# Side-chain replacements in an antibody Fv against MltG

The target was the endolytic transglycosylase MltG from Tepidibacter.

Target sequence: MNINTTIEDTKTPSEDNSKIAMQDVVYFQVKSGQSGAQVASNLEDLGLIESSQDFLAKLKELNLENSIKANTYKLKTELSIDEIISILTK

Starting Fv, numbered sequentially along each chain: VH: EVQLVESGGGLVQPGGSLRLSCAASGFTISSANMHWVRQAPGKGLEWVAVIIPSIDLTAYADSVKGRFTISADTSKNTAYLQMNSLRAEDTAVYYCARVPFSGLNALDYWGQGTLVTVSS VL: DIQMTQSPSSLSASVGDRVTITCRASQDIDDYLAWYQQKPGKAPKLLIYSASSLYSGVPSRFSGSGSGTDFTLTISSLQPEDFATYYCQQNYNIYLTFGQGTKVEIK

Backbone model:
């Protein structure tokens, strides 16, 4: 019945906290020319981060506020600010 | 008080490999962006790579992408540059330098450099 | 890739002269521009960050100006110890690039 037999279904058999928090994935678009502040605001509006100000402050601290790459990203909803920054700047 | 000391330079044949180290003191490399910058004899400065250890982010210049790997060992407070498939044009003094998490956003401390010579 | 172009490539000046070095970016980099001094056989030293902010310990005869694409380093009264090569560098993003350098020689 399942015609897709890829290994993407290798989730752990049990667990717990992850079921409640980590099932959702959001496709998040960064458009060419968006500022770090615009990206932070959009992340907050989608509920992917709690505070756009905290996200932008972390970008500035890391010297990454102009290093976010335009792309469409597949983001889990329980990522930390640091994890999101790493994904958006690789 | 901040110090960066490069080591691992030397003479190597084309196609060879070499690993450079940048030992840091007076700050924690997990609180900085760590860069490698090189200078061929008689030439200008060329950026090579960066690692941000706190978020495990790396980036490379196009001239070295696929051949060089920057890494960090925060328990030793040391950054590394693994250089593979070396070419004559990789001959240079290699500097490590930092950008601090202070918002200064410039290379405020540099090591003294280590010479890499790629020659038959 | 953001290209940085310095002018002139070299210059000769006398002690006491006002020296001006320019740097042009291939795109708007706001004020994300640093200036470095390098003497032969030595590592570069930071002079100016954020286009115009003087780094700690740098003599006040050094100043930087500009934003966007056009930047200037000025030495108001050249001293014998200012013989060096000067580099501009964009840090707008993490893919740093340097100008080709300006060698300052005394007459």
């Amino acid at each position: 019945m399942n015609i897709n037999t890829t290994i993407e279904d290798t989730k752990t058999p049990s667990e717990d906290n992850s079921k409640i928090a980590m099932q959702d994935v959001v496709y998040f678009q960064v458009k060419s020319g968006q500022s770090g502040a615009q990206v932070a605001s959009n992340l907050e509006d989608l509920g992917l981060i709690e505070s756009s100000q905290d996200f932008l402050a972390k970008l500035k601290e890391l010297n990454l506020e102009n290093s976010i790459k335009a792309n469409t990203y597949k983001l889990k909803t329980e990522l930390s600010i640091d994890e999101i920054i790493s994904i958006l700047t690789k | 008080e901040v110090q960066l000391v490069e080591s691992g330079g030397g003479l190597v044949q084309p196609g060879g490999s070499l690993r450079l180290s940048c030992a840091a003191s007076g700050f924690t490399i997990s609180s900085a962006n760590m860069h490698w910058v090189r200078q061929a004899p008689g030439k200008g400065l060329e950026w090579v790579a960066v690692i941000i250890p706190s978020i495990d982010l790396t980036a490379y210049a196009d001239s070295v992408k696929g051949r060089f790997t920057i890494s960090a060992d925060t328990s030793k407070n040391t950054a590394y540059l693994q250089m593979n498939s070396l070419r004559a044009e990789d001959t240079a003094v290699y500097y490590c330098a930092r950008v601090p998490f202070s918002g200064l956003n410039a290379l405020d401390y540099w090591g003294q450099g280590t010479l890499v010579t790629v020659s038959s | 890739d953001i290209q940085m172009t310095q002018s002139p490539s070299s210059l000769s000046a006398s002690v006491g002269d006002r020296v001006t070095i320019t740097c042009r970016a291939s795109q708007d980099i706001d004020d994300y521009l640093a200036w470095y001094q390098q003497k032969p056989g030595k590592a570069p030293k930071l002079l100016i960050y954020s286009a115009s902010s003087l780094y700690s310990g740098v003599p006040s005869r050094f100043s930087g100006s500009g934003s966007g694409t056009d930047f200037t380093l000025t030495i108001s009264s050249l001293q014998p110890e200012d013989f060096a090569t000067y580099y501009c560098q964009q840090n707008y993003n993490i893919y740093l690039t340097f100008g080709q350098g300006t060698k300052v020689e005394i007459k």

All structures and binding outcomes here were predicted by computation, and none was measured in an assay.

## Variant 1: heavy-chain F101W

Predicted binding after heavy-chain F101W was about unchanged. In CDR-H3, tryptophan lay against target E61 and L62 just as phenylalanine had, so the larger ring found no new partner. The starting design remained the current lead.

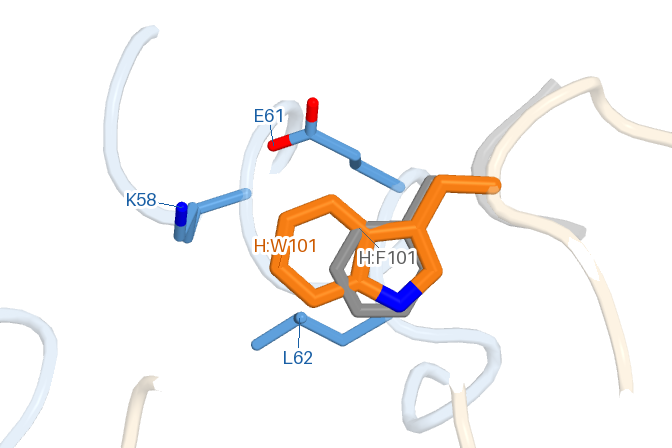
Heavy-chain F101W beside target K58, E61 and L62, with the old side chain gray, the new one orange and target residues blue. Only one of the repeated predictions is pictured each time, with dashes for its possible hydrogen bonds; some don't hold up in repeat predictions, and the text doesn't count them.

## Variant 2: heavy-chain P100D, light-chain N93R

Heavy-chain P100D with light-chain N93R left modelled binding much as it was, and neither was kept. Aspartate lost proline's backbone hydrogen bond to target N63, while arginine, like asparagine, only grazed target N66 and S67. Light-chain Y95 also lost its hydrogen bond to target K69, at no evident cost.

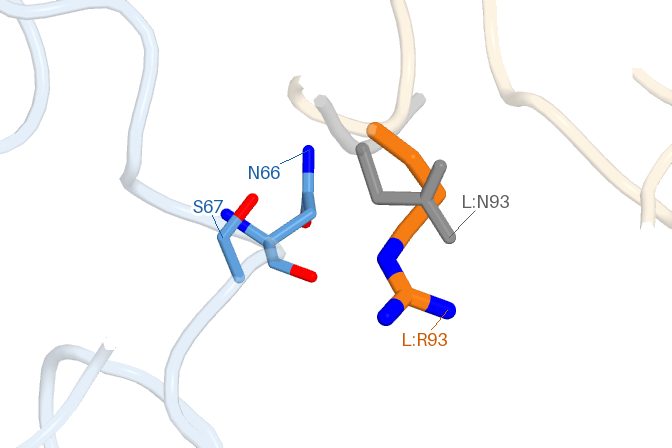
Light-chain N93R near target N66 and S67.

## Variant 3: heavy-chain S102G

The predicted affinity conferred by heavy-chain S102G exceeded that of the current lead. Serine had made no lasting contact, whereas glycine formed a backbone-to-backbone hydrogen bond with target E61. Heavy-chain N33 also gained a hydrogen bond to target N63. Glycine's flexibility may have let CDR-H3 settle closer. This variant became the current lead.

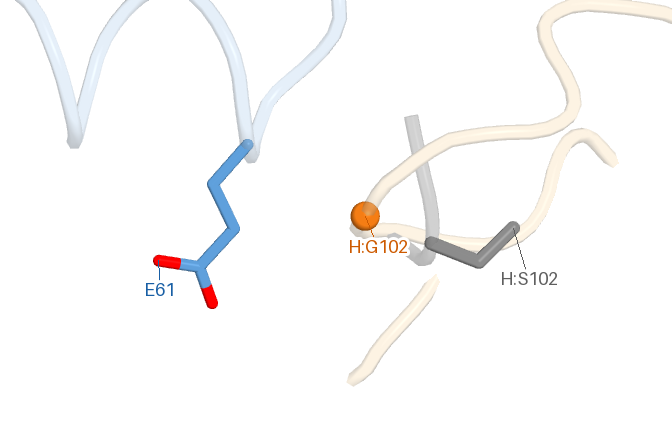
Heavy-chain S102G beside target E61.

## Variant 4: heavy-chain V99T and G102S

Heavy-chain V99T with G102S weakened computed binding and was dropped. Restoring serine removed the backbone bond to target E61, and threonine lost valine's faint touch on target N63. Hydrogen bonds from heavy-chain N33 and P100 to N63 disappeared too, suggesting a looser fit around CDR-H3.

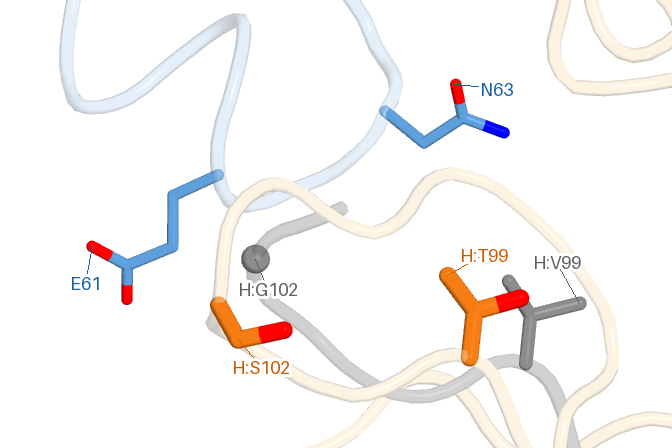
Heavy-chain G102S and V99T with target E61 and N63.

## Variant 5: light-chain L96F

Binding after light-chain L96F was predicted to stay about level. Neither side chain at this CDR-L3 position held a contact with the target, although elsewhere a bond to target N63 and packing against target K69 were lost. The current lead stood.

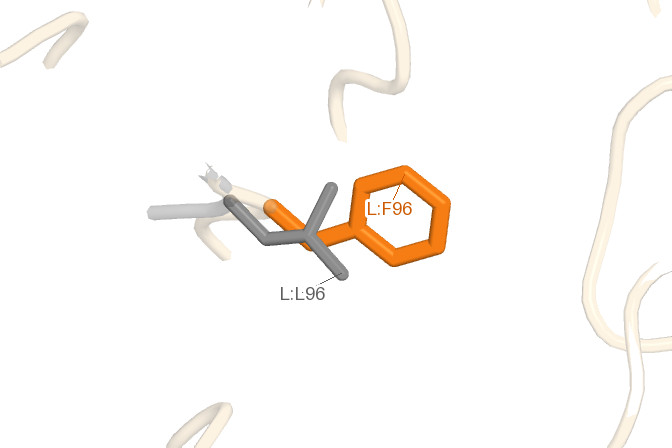
Light-chain L96F, with no target residue close enough to draw.

## Variant 6: heavy-chain V99T, light-chain Y95I

What heavy-chain V99T and light-chain Y95I did to predicted binding was weaken it. Threonine brushed target N63 as valine had, but isoleucine lost tyrosine's hydrogen bond and packing with target K69. A hydroxyl-bearing ring suits lysine's long chain and charged tip, so that loss plausibly contributed. Neither replacement was kept.

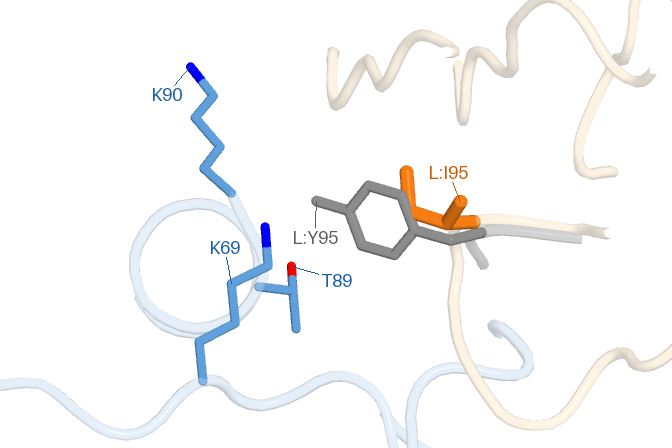
Light-chain Y95I near target K69, T89 and K90.

## Variant 7: heavy-chain I52Y

The modelled affinity with heavy-chain I52Y trailed far behind that of the current lead, which was retained. Isoleucine in CDR-H2 had rested against target L64. The tyrosine variant could not be placed reliably on the target, leaving no contacts to explain the drop.

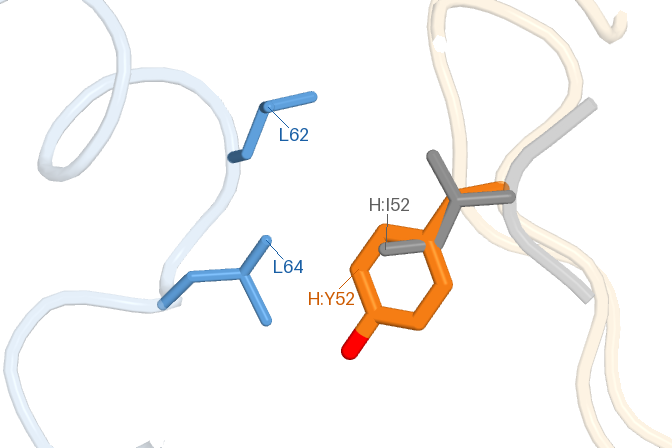
Heavy-chain I52Y with target L62 and L64.

## Variant 8: heavy-chain I52L and F101S

Heavy-chain I52L with F101S reduced predicted binding and was set aside. Leucine reached target L62 as well as L64, but serine gave up most of phenylalanine's contact with target E61 and L62. Heavy-chain N33 and P100 lost their bonds to target N63. These losses apparently outweighed the added packing.

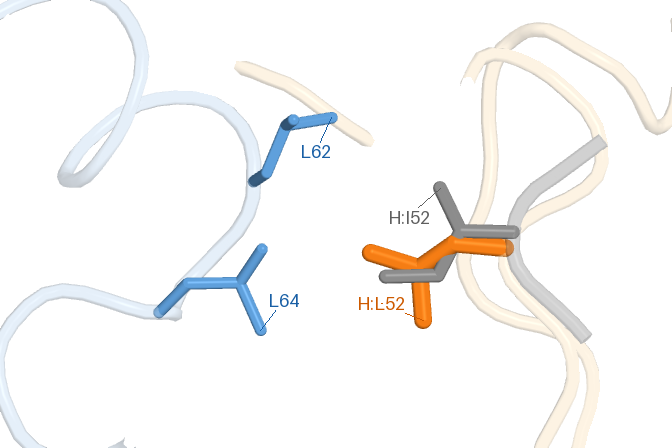
Heavy-chain I52L beside target L62 and L64.

## Variant 9: heavy-chain I55Y

Computed binding after heavy-chain I55Y was reduced, so isoleucine stayed. It had nestled against target L62, D82 and S86, with a backbone hydrogen bond to S86. Tyrosine added hydrogen bonds to target K58 and D82 but lost both interactions with S86. New polar bonds must compete with water and perhaps could not repay that loss.

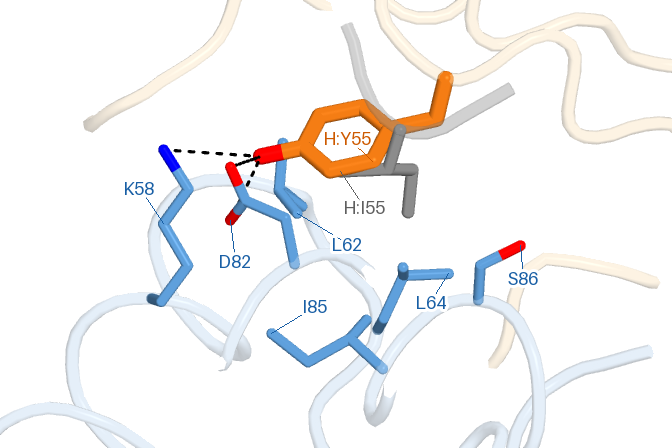
Heavy-chain I55Y among target K58, L62, L64, D82, I85 and S86.

## Variant 10: heavy-chain F101H, light-chain I94V

Heavy-chain F101H with light-chain I94V left expected binding roughly as it was. Histidine kept contact with target L62 but not E61. The shorter valine lost packing against target L64 and S67 while preserving the backbone bond to S67. The lost packing seemed dispensable, but the current lead did not change.

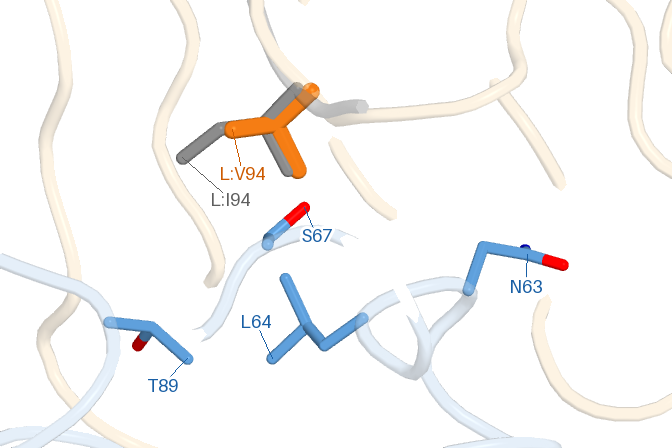
Light-chain I94V near target N63, L64, S67 and T89.

## Variant 11: heavy-chain S54E, light-chain I94K

The predicted affinity from heavy-chain S54E and light-chain I94K surpassed that of the current lead. Where serine had only skimmed target L62 and D82, glutamate formed a salt bridge with target K58, despite the like charges of target E61 and D82 nearby. Lysine kept the backbone bond to target S67 and traded isoleucine's packing for a hydrogen bond to the backbone of target T89. Either long, charged side chain could explain the gain, and both were carried forward.

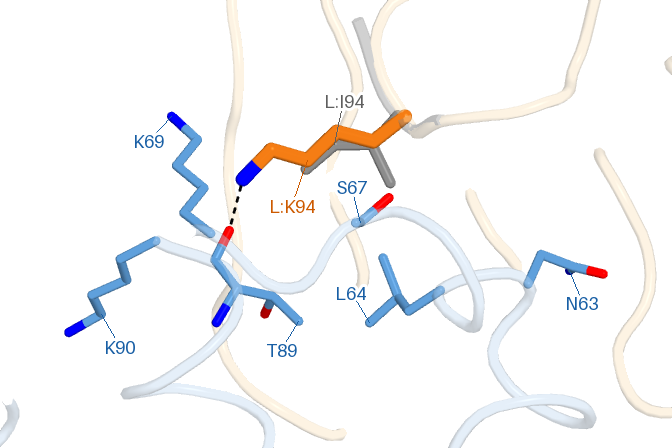
Light-chain I94K among target N63, L64, S67, K69, T89 and K90.

## Variant 12: heavy-chain I55V, light-chain Y95G

Heavy-chain I55V with light-chain Y95G greatly weakened modelled binding and was discarded. Valine kept the backbone bond to target S86 but no longer packed against it, and glycine lost tyrosine's hydrogen bond to target K69. Trimming both side chains probably loosened separate parts of the interface at once.

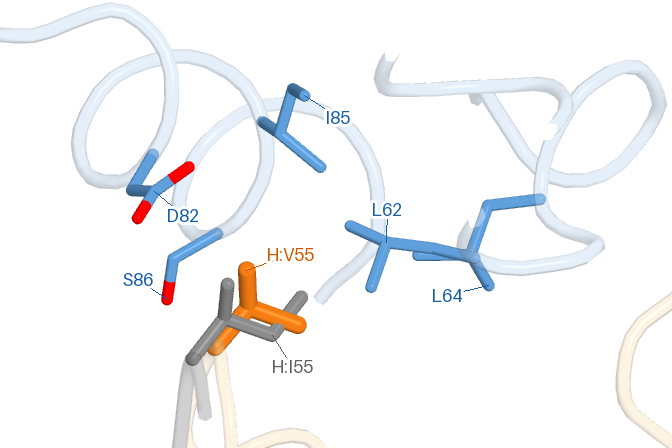
Heavy-chain I55V among target L62, L64, D82, I85 and S86.

## Variant 13: heavy-chain N33F and G102E

Predicted binding after heavy-chain N33F and G102E fell sharply, and neither was kept. Asparagine in CDR-H1 had hydrogen-bonded to target N63 and the L62 backbone, and glycine to the backbone of target E61. No dependable complex emerged, so any reason is conjecture: phenylalanine lacks asparagine's polar group, and glutamate might repel E61.

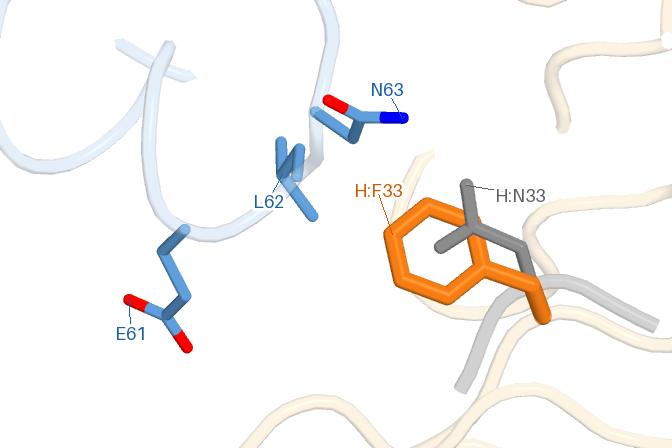
Heavy-chain N33F with target E61, L62 and N63.

## Variant 14: heavy-chain G102S

Heavy-chain G102S left computed binding essentially as it was. The backbone bond to target E61 vanished again, as did bonds from heavy-chain N33 and P100 to target N63. However, heavy-chain N105 gained a hydrogen bond to N63, and heavy-chain E54 leaned on target D82. Glycine was retained, though it seemed to matter less in this background.

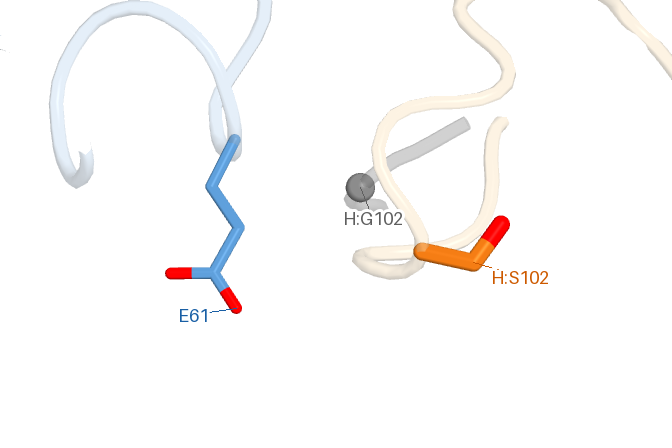
Heavy-chain G102S beside target E61.

## Variant 15: light-chain Y32W and K94D

The expected affinity with light-chain Y32W and K94D fell far short of the current lead's, and both were dropped. Tyrosine in CDR-L1 had packed against and hydrogen-bonded to target E65, while lysine had bonded to target S67 and T89. The variant's position on the target was uncertain, but losing the hydroxyl or substituting a short acid for lysine could have hurt.

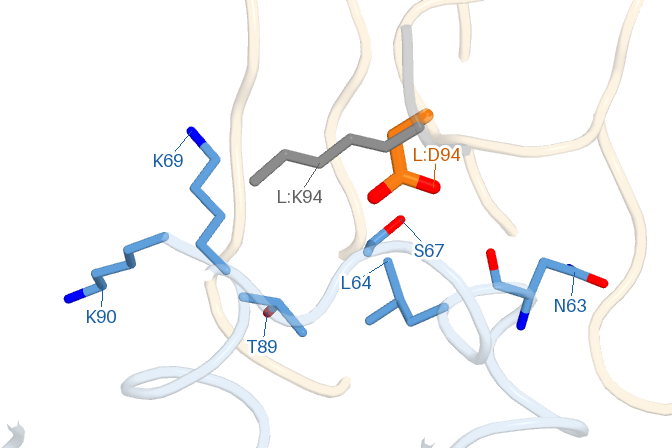
Light-chain K94D, laid onto the earlier design's pose, with target N63, L64, S67, K69, T89 and K90.

## Variant 16: heavy-chain I52M and G102S

Heavy-chain I52M with G102S weakened predicted binding and was not kept. Methionine still touched target L64, while bonds to target E61 and N63 were lost. Because G102S alone had been about neutral in the same lead, methionine was the likelier cause, alone or with serine, although its contacts did not show why.

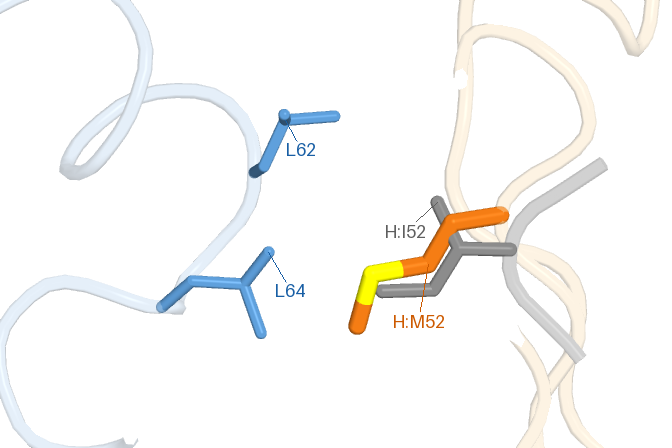
Heavy-chain I52M beside target L62 and L64.

## Variant 17: heavy-chain I52Y and F101N

Modelled binding after heavy-chain I52Y and F101N improved, and this variant became the current lead. Tyrosine maintained contact with target L64, whereas asparagine only grazed target E61 and L62. Heavy-chain L57 gained packing against target L64 and K90, and light-chain N93 against target S67, while heavy-chain N33 and P100 lost their hydrogen bonds.

I52Y had fared far worse in variant 7, so its effect appeared to depend on context. The smaller residue at heavy-chain 101, or the replacements from variant 11, may have helped accommodate the ring.

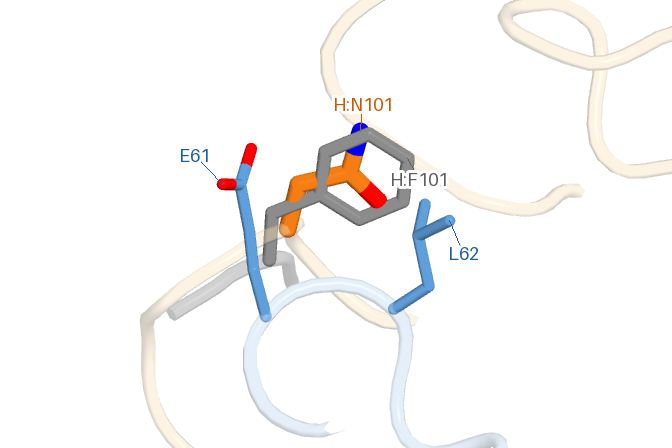
Heavy-chain F101N beside target E61 and L62.

## What the predictions favored

Variant 17 was the best design overall, with far better predicted binding than the start. It carried heavy-chain I52Y, S54E, F101N and S102G, and light-chain I94K. Its interface was modelled with moderate confidence.

Final sequence: VH: EVQLVESGGGLVQPGGSLRLSCAASGFTISSANMHWVRQAPGKGLEWVAVIYPEIDLTAYADSVKGRFTISADTSKNTAYLQMNSLRAEDTAVYYCARVPNGGLNALDYWGQGTLVTVSS VL: DIQMTQSPSSLSASVGDRVTITCRASQDIDDYLAWYQQKPGKAPKLLIYSASSLYSGVPSRFSGSGSGTDFTLTISSLQPEDFATYYCQQNYNKYLTFGQGTKVEIK

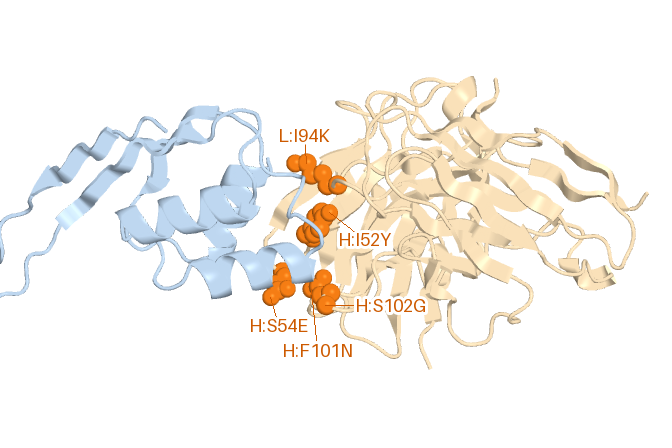
The final complex, with the target pale blue, the binder pale orange and side chains that differ from the start as orange spheres.

On the heavy chain, the predictions favored hydrophobic CDR-H2 side chains over target L62 and L64: isoleucine at 55, leucine at 57, and isoleucine or, in the final context, tyrosine at 52. Glycine at 102 allowed a backbone bond to target E61, N105 engaged target N63, and position 101 did not always need a ring.

On the light chain, Y32 and Y92 held target E65 and N66. Lysine at 94, reaching the backbone of target T89, was favored together with heavy-chain glutamate at 54, facing target K58.

The predictions disfavored tyrosine at heavy-chain 55. They also went against pairs that removed light-chain Y95, put leucine or methionine at heavy-chain 52 or threonine at 99, or combined a bulkier CDR1 residue with an acid at heavy-chain 102 or light-chain 94. Since the same replacement could fare differently in a different lead, each preference was clearest in the background where it was modelled.